# Antibody Fv against the nucleoside triphosphate pyrophosphohydrolase from Roseobacteraceae

The antibody covers a face of the enzyme built mostly from helices near the end of its chain, together with neighbouring loops. The surface is mixed: greasy proline, leucine and phenylalanine side chains sit beside glutamates and arginines. The heavy chain lies mainly over the helices, while the light chain reaches across to the loops. Every structure and every binding outcome on this page was computed, and none was measured.

Target sequence: MTTTYEEFSGAKIALIEGTRVVTYLRDNKPEIPFPGLWDLAGGGQENSETPEQCALRETKEEFGLDIDASRVVWRERCQAFTDTTKHSYFLVAHITPTEIATICFGDEGQYWQMMEIEAFLSHPKAIPQLQERLARFLSSQNC

Starting design, heavy chain then light chain: VH: QVQLLESGAVLARPGTSVKISCKASGFDFLYYFMHWVKQRPGQGLEWIGGNFFAKGVEMYDPKFQGRVTITADTSTSTVFMELSSLRSEDTAVYYCARSWEGVLDYWGQGTLVTVSS VL: DIQMTQSPSSLSASVGDRVTITCKASQDIDILLSWYQQKPEKAPKSLIYYADVLLDGVPSRFSGSGSGTDYTLTISSLQPEDFATYYCLQSFEYPRTFGGGTKVEIK

Structure prediction before any mutation:
Amino acid sequence: MTTTYEEFSGAKIALIEGTRVVTYLRDNKPEIPFPGLWDLAGGGQENSETPEQCALRETKEEFGLDIDASRVVWRERCQAFTDTTKHSYFLVAHITPTEIATICFGDEGQYWQMMEIEAFLSHPKAIPQLQERLARFLSSQNC
Amino acid sequence: QVQLLESGAVLARPGTSVKISCKASGFDFLYYFMHWVKQRPGQGLEWIGGNFFAKGVEMYDPKFQGRVTITADTSTSTVFMELSSLRSEDTAVYYCARSWEGVLDYWGQGTLVTVSS
Amino acid sequence: DIQMTQSPSSLSASVGDRVTITCKASQDIDILLSWYQQKPEKAPKSLIYYADVLLDGVPSRFSGSGSGTDYTLTISSLQPEDFATYYCLQSFEYPRTFGGGTKVEIK
Repeated sequence: MTTTYEEFSGAKIALIEGTRVVTYLRDNKPEIPFPGLWDLAGGGQENSETPEQCALRETKEEFGLDIDASRVVWRERCQAFTDTTKHSYFLVAHITPTEIATICFGDEGQYWQMMEIEAFLSHPKAIPQLQERLARFLSSQNC
Repeated sequence: QVQLLESGAVLARPGTSVKISCKASGFDFLYYFMHWVKQRPGQGLEWIGGNFFAKGVEMYDPKFQGRVTITADTSTSTVFMELSSLRSEDTAVYYCARSWEGVLDYWGQGTLVTVSS
Repeated sequence: DIQMTQSPSSLSASVGDRVTITCKASQDIDILLSWYQQKPEKAPKSLIYYADVLLDGVPSRFSGSGSGTDYTLTISSLQPEDFATYYCLQSFEYPRTFGGGTKVEIK
């Protein structure tokens, strides 16, 4: 078994139930990136995590959801925008209505909601690279 | 190879409508945001609108809202833009473009629409 | 709507010169800015996205920088083929908005 550690910027995950995705509204602070925009779960790499470990750790921290890595159905390696010398990852997992009912939103962000995917994709105040990355996942589902 | 091939130049009278086309090849245009951009003679670039056809998502610049309709024919992989109630200031080259990671990475060759009184 | 103010509107320079073009956004756009080159009677060509990442095939003499509201495109050593008009585009929100353009003329 050979595992190459990769230093990456971070991982985002679309947690999808039916036609909806878990979103949250970022704090409206001028010192952070994308203030006041709709965002998906995820964040920066800590320690020697894999992209799945990173996104799922952030999911637990931000939403109180324990999702096993086997639930991840999509993984895209992308150009990072927070450090353009690195890559970032975009992931997708499906969740259940029971899991949604257990969500306990943390302190980062204003509030969360299940947003219709079509609404997220057209939202004028959603993080635009996440709109396009989610669109690419949707394309892959036509195979 | 990604290509966007637009329809030929059009001469139109004020008050009428024009419908121009953009044929996509080398990619599945339904799953990319597709944009239209206007350029008046000697002027800069102006964004008109964009669509994500797979999910019926559409956005238009307010300046064009109500006069522009963007549609697609999946059987021919073609995007259409129809502009109604034409005015002389609609004389311009109209480009279709594909968006990737926020950049318009592939462009059509442009369609000249001339509105003459 | 986000306004993009591009300067200068035109400039003249000699082959080999360092050329700098700026775009200023009316609000923070978090590096969601791309640069385009347009030669006469041609469609625009994308050069840079995410403010500083070169598209494949773009010569290394082109570079981008900036953050927040202030962004620059630099051509480190101007070549005759760089005669063109350059545009920035913000992709932070809809509607998308272009800068007014900078025409680069070579003496």

Antibody residues are numbered sequentially along each chain, not by an antibody numbering scheme. At each step, mutations were tried on the incumbent, the best design so far, which at first was the starting design.

## Light-chain framework, CDR-L3 and CDR-L1

Step 1 paired two mutations. The model suggested that light-chain Tyr49 to Pro with light-chain Arg96 to Lys left affinity for the target far lower than before. In the incumbent, the framework residue Tyr49 lay against target Gln79, and Arg96 in CDR-L3 only grazed target Pro128. The variant's placement on the target could not be predicted reliably, so its new contacts can't be read. Proline takes away the aromatic ring and may have suited this spot poorly, but the two mutations were not separated. The incumbent stayed as it was.

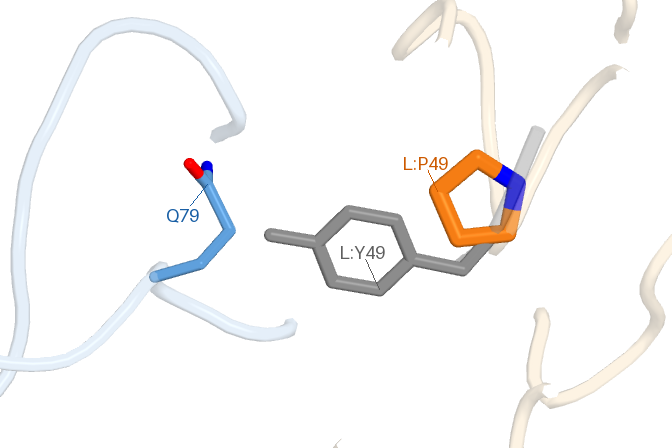
Light-chain Tyr49 to Pro near target Gln79, with the old side chain in gray, the new one in orange and the target in blue. Dashes in these pictures mark polar contacts in a single prediction; only those that persist from model to model count as bonds in the text.

Step 2 changed CDR-L3. Carrying light-chain Tyr94 to Lys, the complex was predicted to be more stable than the incumbent. Tyr94 had only brushed target Pro124 and Gln131. Lys94 formed a hydrogen bond to Gln131, and nearby light-chain Arg96 gained a salt bridge with target Glu132. A polar, charged side chain probably suited this edge better than an aromatic ring. Lys94 was carried forward.

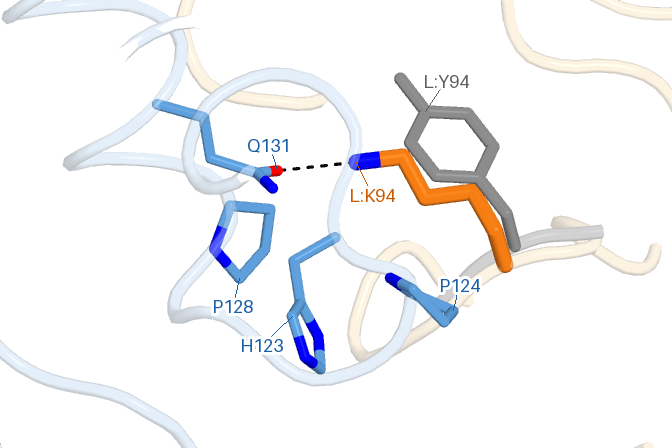
Light-chain Tyr94 to Lys, with target His123, Pro124, Pro128 and Gln131.

Step 3 logged light-chain Leu32 to Arg, in CDR-L1. Predicted affinity for the target: worsened, by a wide margin. Leu32 had nestled against target Phe34, Pro128 and Gln129. No dependable placement emerged for the Arg32 variant, so its contacts remain unknown. A likely reason is that a positive charge was a poor replacement for a greasy side chain beside Phe34 and Pro128. Leu32 was kept.

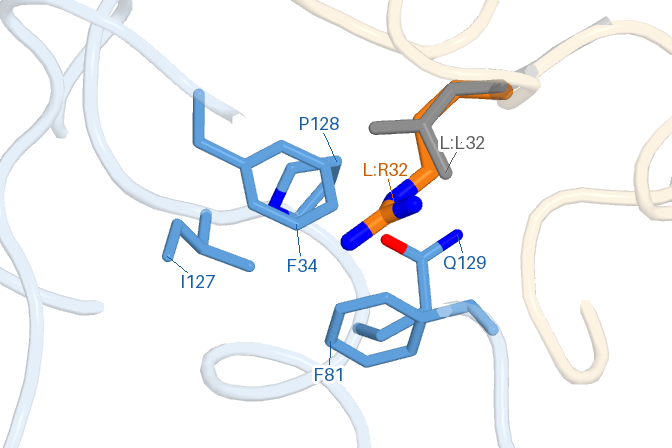
Light-chain Leu32 to Arg, laid onto the earlier design's pose, with target Phe34, Phe81, Ile127, Pro128 and Gln129.

## The heavy-chain CDR-H3 tip

Step 4 moved to the heavy chain. The model suggested that heavy-chain Gly102 to Trp left affinity for the target far lower than before. Gly102 has no side chain to offer, but its backbone made a hydrogen bond to target Glu132. With Trp102, the predicted placement was too uncertain to interpret. The sheer size of tryptophan may have been too much for this position. Gly102 stayed.

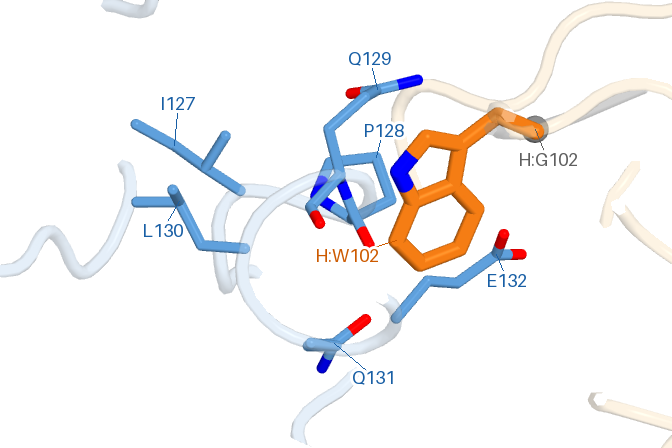
Heavy-chain Gly102 to Trp, laid onto the earlier design's pose, with target Ile127, Pro128, Gln129, Leu130, Gln131 and Glu132.

## Light-chain charges and the greasy patch

Step 5 exchanged charges at two light-chain positions. Carrying light-chain Asp52 to Lys and light-chain Lys94 to Asp, the complex was predicted to be less stable than the incumbent. In CDR-L2, Lys52 kept the hydrogen bond to target Thr84 that Asp52 had made, and also rested against that residue. In CDR-L3, Asp94 lost the hydrogen bond to target Gln131 and sat against Pro124 instead. That loss may have mattered, though the pair leaves the blame unassigned. Neither mutation was kept.

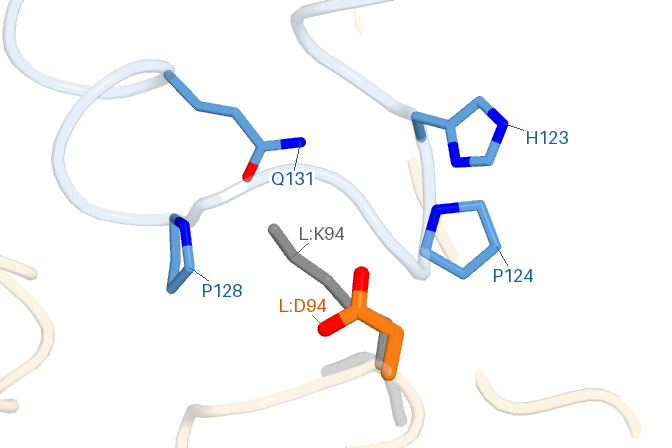
Light-chain Lys94 to Asp, with target His123, Pro124, Pro128 and Gln131.

Step 6 logged light-chain Phe92 to Asp, in CDR-L3. Predicted affinity for the target: worsened. Phe92 had pressed against target Phe34 and Leu37. Asp92 made only faint contact with those two and with Pro128. The simplest inference is that a small acidic group could not replace a greasy one here. Phe92 remained.

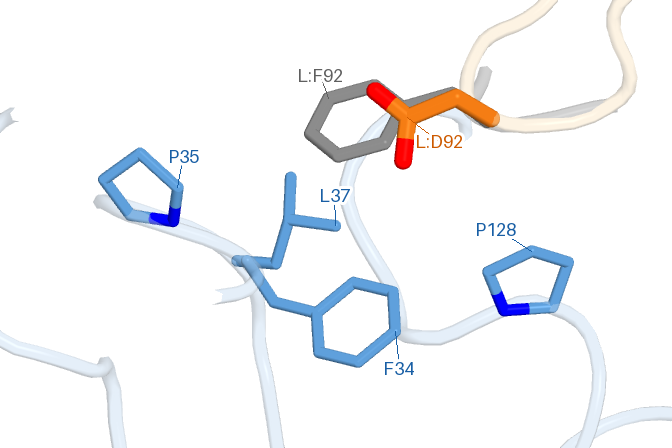
Light-chain Phe92 to Asp, with target Phe34, Pro35, Leu37 and Pro128.

Step 7 returned to the residue whose salt bridge had appeared alongside Lys94. The model suggested that light-chain Arg96 to Tyr left affinity for the target lower than before. Arg96 had been paired with target Glu132, whereas Tyr96 found no lasting contact on the target. Light-chain Phe92 also lost its packing against Leu37. Tyrosine has no positive charge to answer the glutamate, which probably explains at least part of the drop. Arg96 was retained.

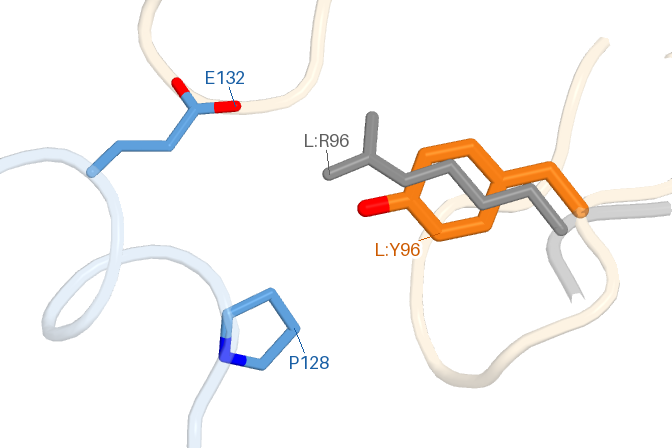
Light-chain Arg96 to Tyr, with target Pro128 and Glu132.

## Heavy-chain CDR-H2 and the CDR-H3 acid

Step 8 stripped a side chain from CDR-H2. Carrying heavy-chain Phe52 to Gly, the complex was predicted to be about as stable as the incumbent. Phe52 had covered target Leu121 and Ala135, and Gly52 held no steady contact. Light-chain Leu32 also lost its contact with Gln129. The contacts don't explain why so little changed. The mutation was not carried forward.

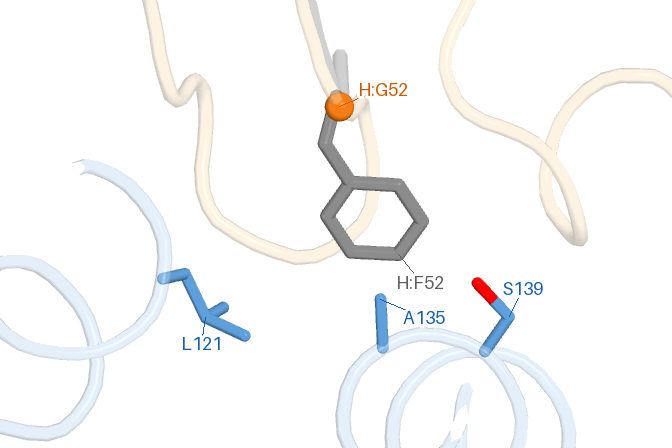
Heavy-chain Phe52 to Gly, with target Leu121, Ala135 and Ser139.

Step 9 logged heavy-chain Glu101 to Tyr, in CDR-H3. Predicted affinity for the target: worsened, and heavily. Glu101 had formed salt bridges with target Arg133 and Arg136, while its backbone made a hydrogen bond to Glu132. The Tyr101 variant could not be placed with confidence, so there are no new contacts to compare. Tyrosine lacks the negative charge that met the two arginines, which is a plausible cause. Glu101 was kept.

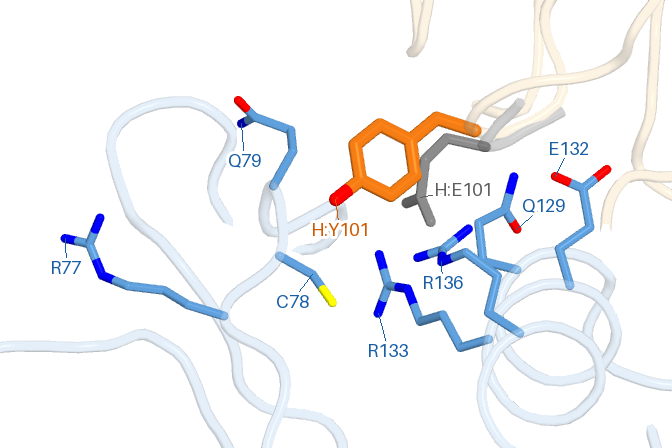
Heavy-chain Glu101 to Tyr, laid onto the earlier design's pose, with target Arg77, Cys78, Gln79, Gln129, Glu132, Arg133 and Arg136.

## CDR-H1 and CDR-L1, then the CDR-H3 and CDR-L3 tips

Step 10 changed one residue in each chain. The model suggested that heavy-chain Tyr31 to His with light-chain Asp30 to Gln left affinity for the target higher than before. Tyr31, in CDR-H1, had leaned on target Arg136, Ser139 and Ser140, while His31 touched only Ser139. In CDR-L1, Gln30 did just what Asp30 had done: it lay against Pro33 and Phe34, and its side chain made a hydrogen bond to the backbone of Phe34. These contacts don't account for the gain, and the two mutations were not tested apart. Both were carried forward.

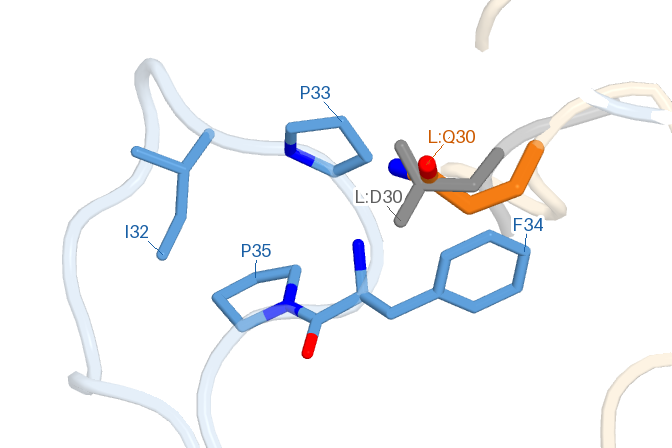
Light-chain Asp30 to Gln, with target Ile32, Pro33, Phe34 and Pro35.

Step 11 also paired the chains. Carrying heavy-chain Gly102 to Thr and light-chain Phe92 to Leu, the complex was predicted to be more stable than the incumbent. Thr102 kept the backbone hydrogen bond to target Glu132 and added contact with Pro128 and Gln129. Leu92 still sat against Phe34 but gave up Leu37. The modest side chain of threonine may have helped by filling space that glycine left open, although the pair does not show which mutation mattered. Both joined the incumbent.

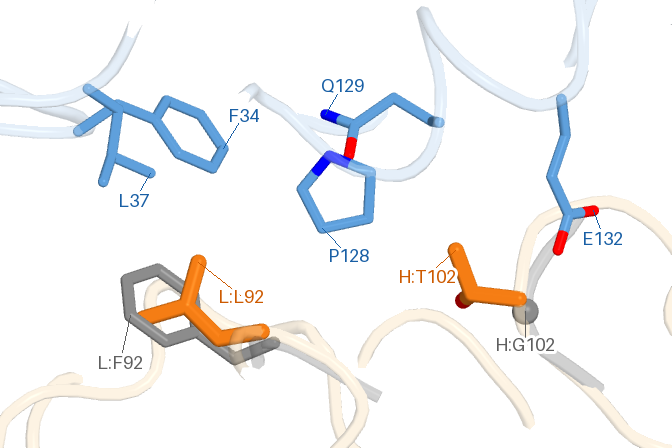
Light-chain Phe92 to Leu and heavy-chain Gly102 to Thr, with target Phe34, Leu37, Pro128, Gln129 and Glu132.

## CDR-H3 base, CDR-H2 and the light-chain edge

Step 12 logged heavy-chain Ser99 to Gln, in CDR-H3. Predicted affinity for the target: worsened. Ser99 had made a hydrogen bond to target Glu132, whereas Gln99 hardly met it. Elsewhere, heavy-chain Phe33 lost Glu132, light-chain Leu32 lost Phe34 and light-chain Tyr49 lost Gln79. Light-chain Lys94 gained contact with Pro124. The longer glutamine was probably a poorer fit than the small serine. Ser99 stayed.

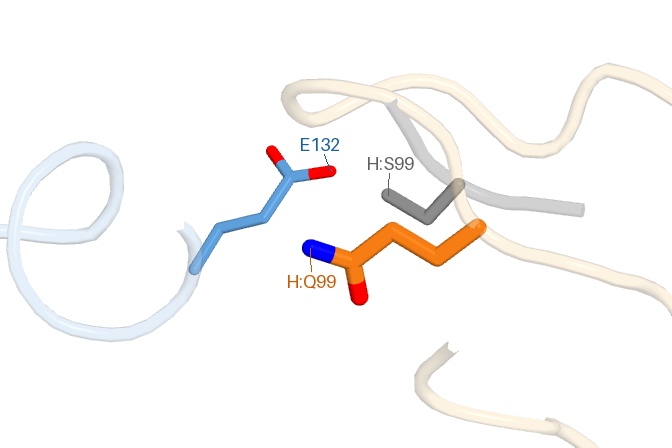
Heavy-chain Ser99 to Gln, with target Glu132.

Step 13 enlarged two greasy side chains. The model suggested that heavy-chain Ala54 to Leu with light-chain Val53 to Leu left affinity for the target about where it was. In CDR-H2, Ala54 had only skimmed target Ser139, while Leu54 settled against Ser139 and Asn142. In CDR-L2, Leu53 kept Val53's contacts with Gln79 and Thr84. Light-chain Lys94 gained Pro124, but Tyr49 lost Gln79, and Asp52 lost both its hydrogen bond to Thr84 and its packing there. Gains and losses may have cancelled out. Neither mutation was kept.

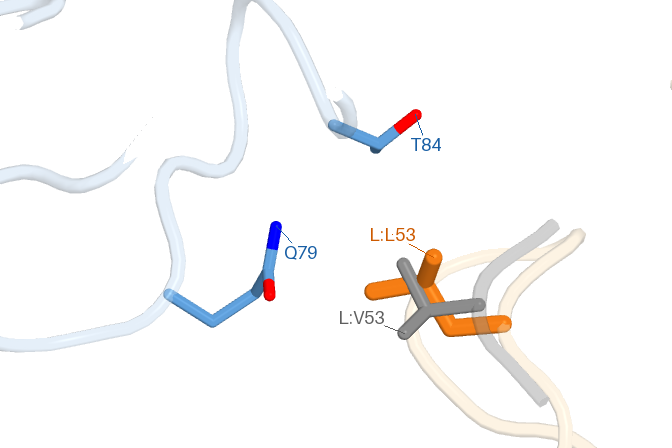
Light-chain Val53 to Leu, with target Gln79 and Thr84.

Step 14 changed CDR-L1 and CDR-L2 together. Carrying light-chain Ile31 to Leu and light-chain Tyr50 to Asn, the complex was predicted to be about as stable as the incumbent. Ile31 had rested against target Phe81, and Leu31 shifted to Thr82. Tyr50 had covered Gln79 and Phe81, while Asn50 made only passing contact with Gln79, Ala80 and Thr84. Light-chain Leu32 lost Phe34, and both Tyr49 and Val53 lost Gln79, while Lys94 gained Pro124. The contacts leave the unchanged prediction unexplained. The incumbent stood.

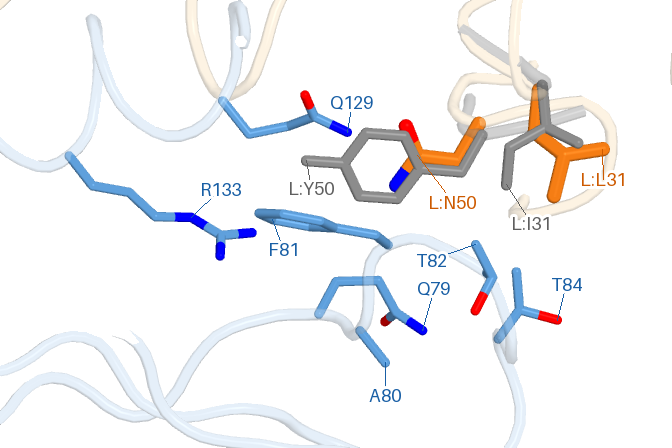
Light-chain Tyr50 to Asn and Ile31 to Leu, with target Gln79, Ala80, Phe81, Thr82, Thr84, Gln129 and Arg133.

## The final design

The best design was the incumbent from step 11, with heavy-chain His31 and Thr102 and light-chain Gln30, Leu92 and Lys94. Its predicted affinity was far better than that of the starting design.

Final design, heavy chain then light chain: VH: QVQLLESGAVLARPGTSVKISCKASGFDFLHYFMHWVKQRPGQGLEWIGGNFFAKGVEMYDPKFQGRVTITADTSTSTVFMELSSLRSEDTAVYYCARSWETVLDYWGQGTLVTVSS VL: DIQMTQSPSSLSASVGDRVTITCKASQDIQILLSWYQQKPEKAPKSLIYYADVLLDGVPSRFSGSGSGTDYTLTISSLQPEDFATYYCLQSLEKPRTFGGGTKVEIK

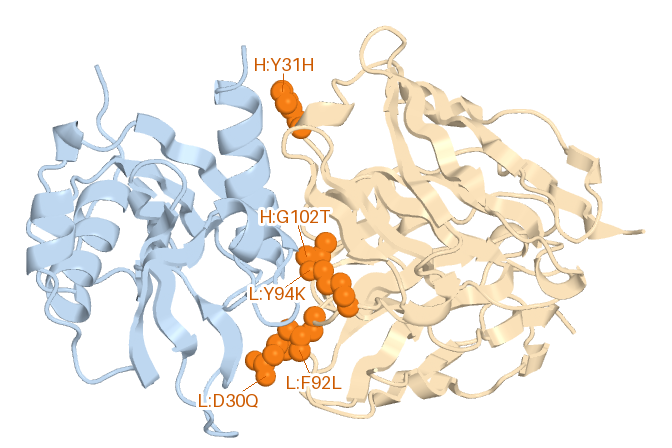
The whole final complex, with the target in pale blue, the binder in pale orange and the side chains that differ from the start as orange spheres.

## What this target wants from a binder

The predictions favor matching charges around the target's helices. Heavy-chain position 101 needs an acid facing Arg133 and Arg136, and tyrosine there was heavily penalized. Light-chain position 96 favors arginine, which can pair with Glu132. Tyrosine was worse there, and lysine was tried only alongside Tyr49 to Pro, so it remains unresolved. Light-chain position 94 favors lysine near Gln131. Aspartate there did worse, but only in a pair.

Around Phe34, the predictions favor greasy side chains: leucine at light-chain position 32, and phenylalanine or leucine at 92. A charge at either position was unfavorable.

CDR-H3 calls for restraint in size. Serine suits heavy-chain position 99 better than glutamine, and position 102 accepts glycine or threonine but not tryptophan. The benefit of threonine is still tied to its partner, Leu92. The gain from heavy-chain His31 and light-chain Gln30 is likewise shared.

Heavy-chain position 52 looked tolerant, since even glycine cost little. The paired changes at heavy-chain 54 and light-chain 53, and at light-chain 31 and 50, were also roughly neutral, though opposing effects within a pair could be hidden. Above all, the predictions advise against placing a charge in the greasy patch, removing the acid at heavy-chain 101, or forcing a large ring into the CDR-H3 tip.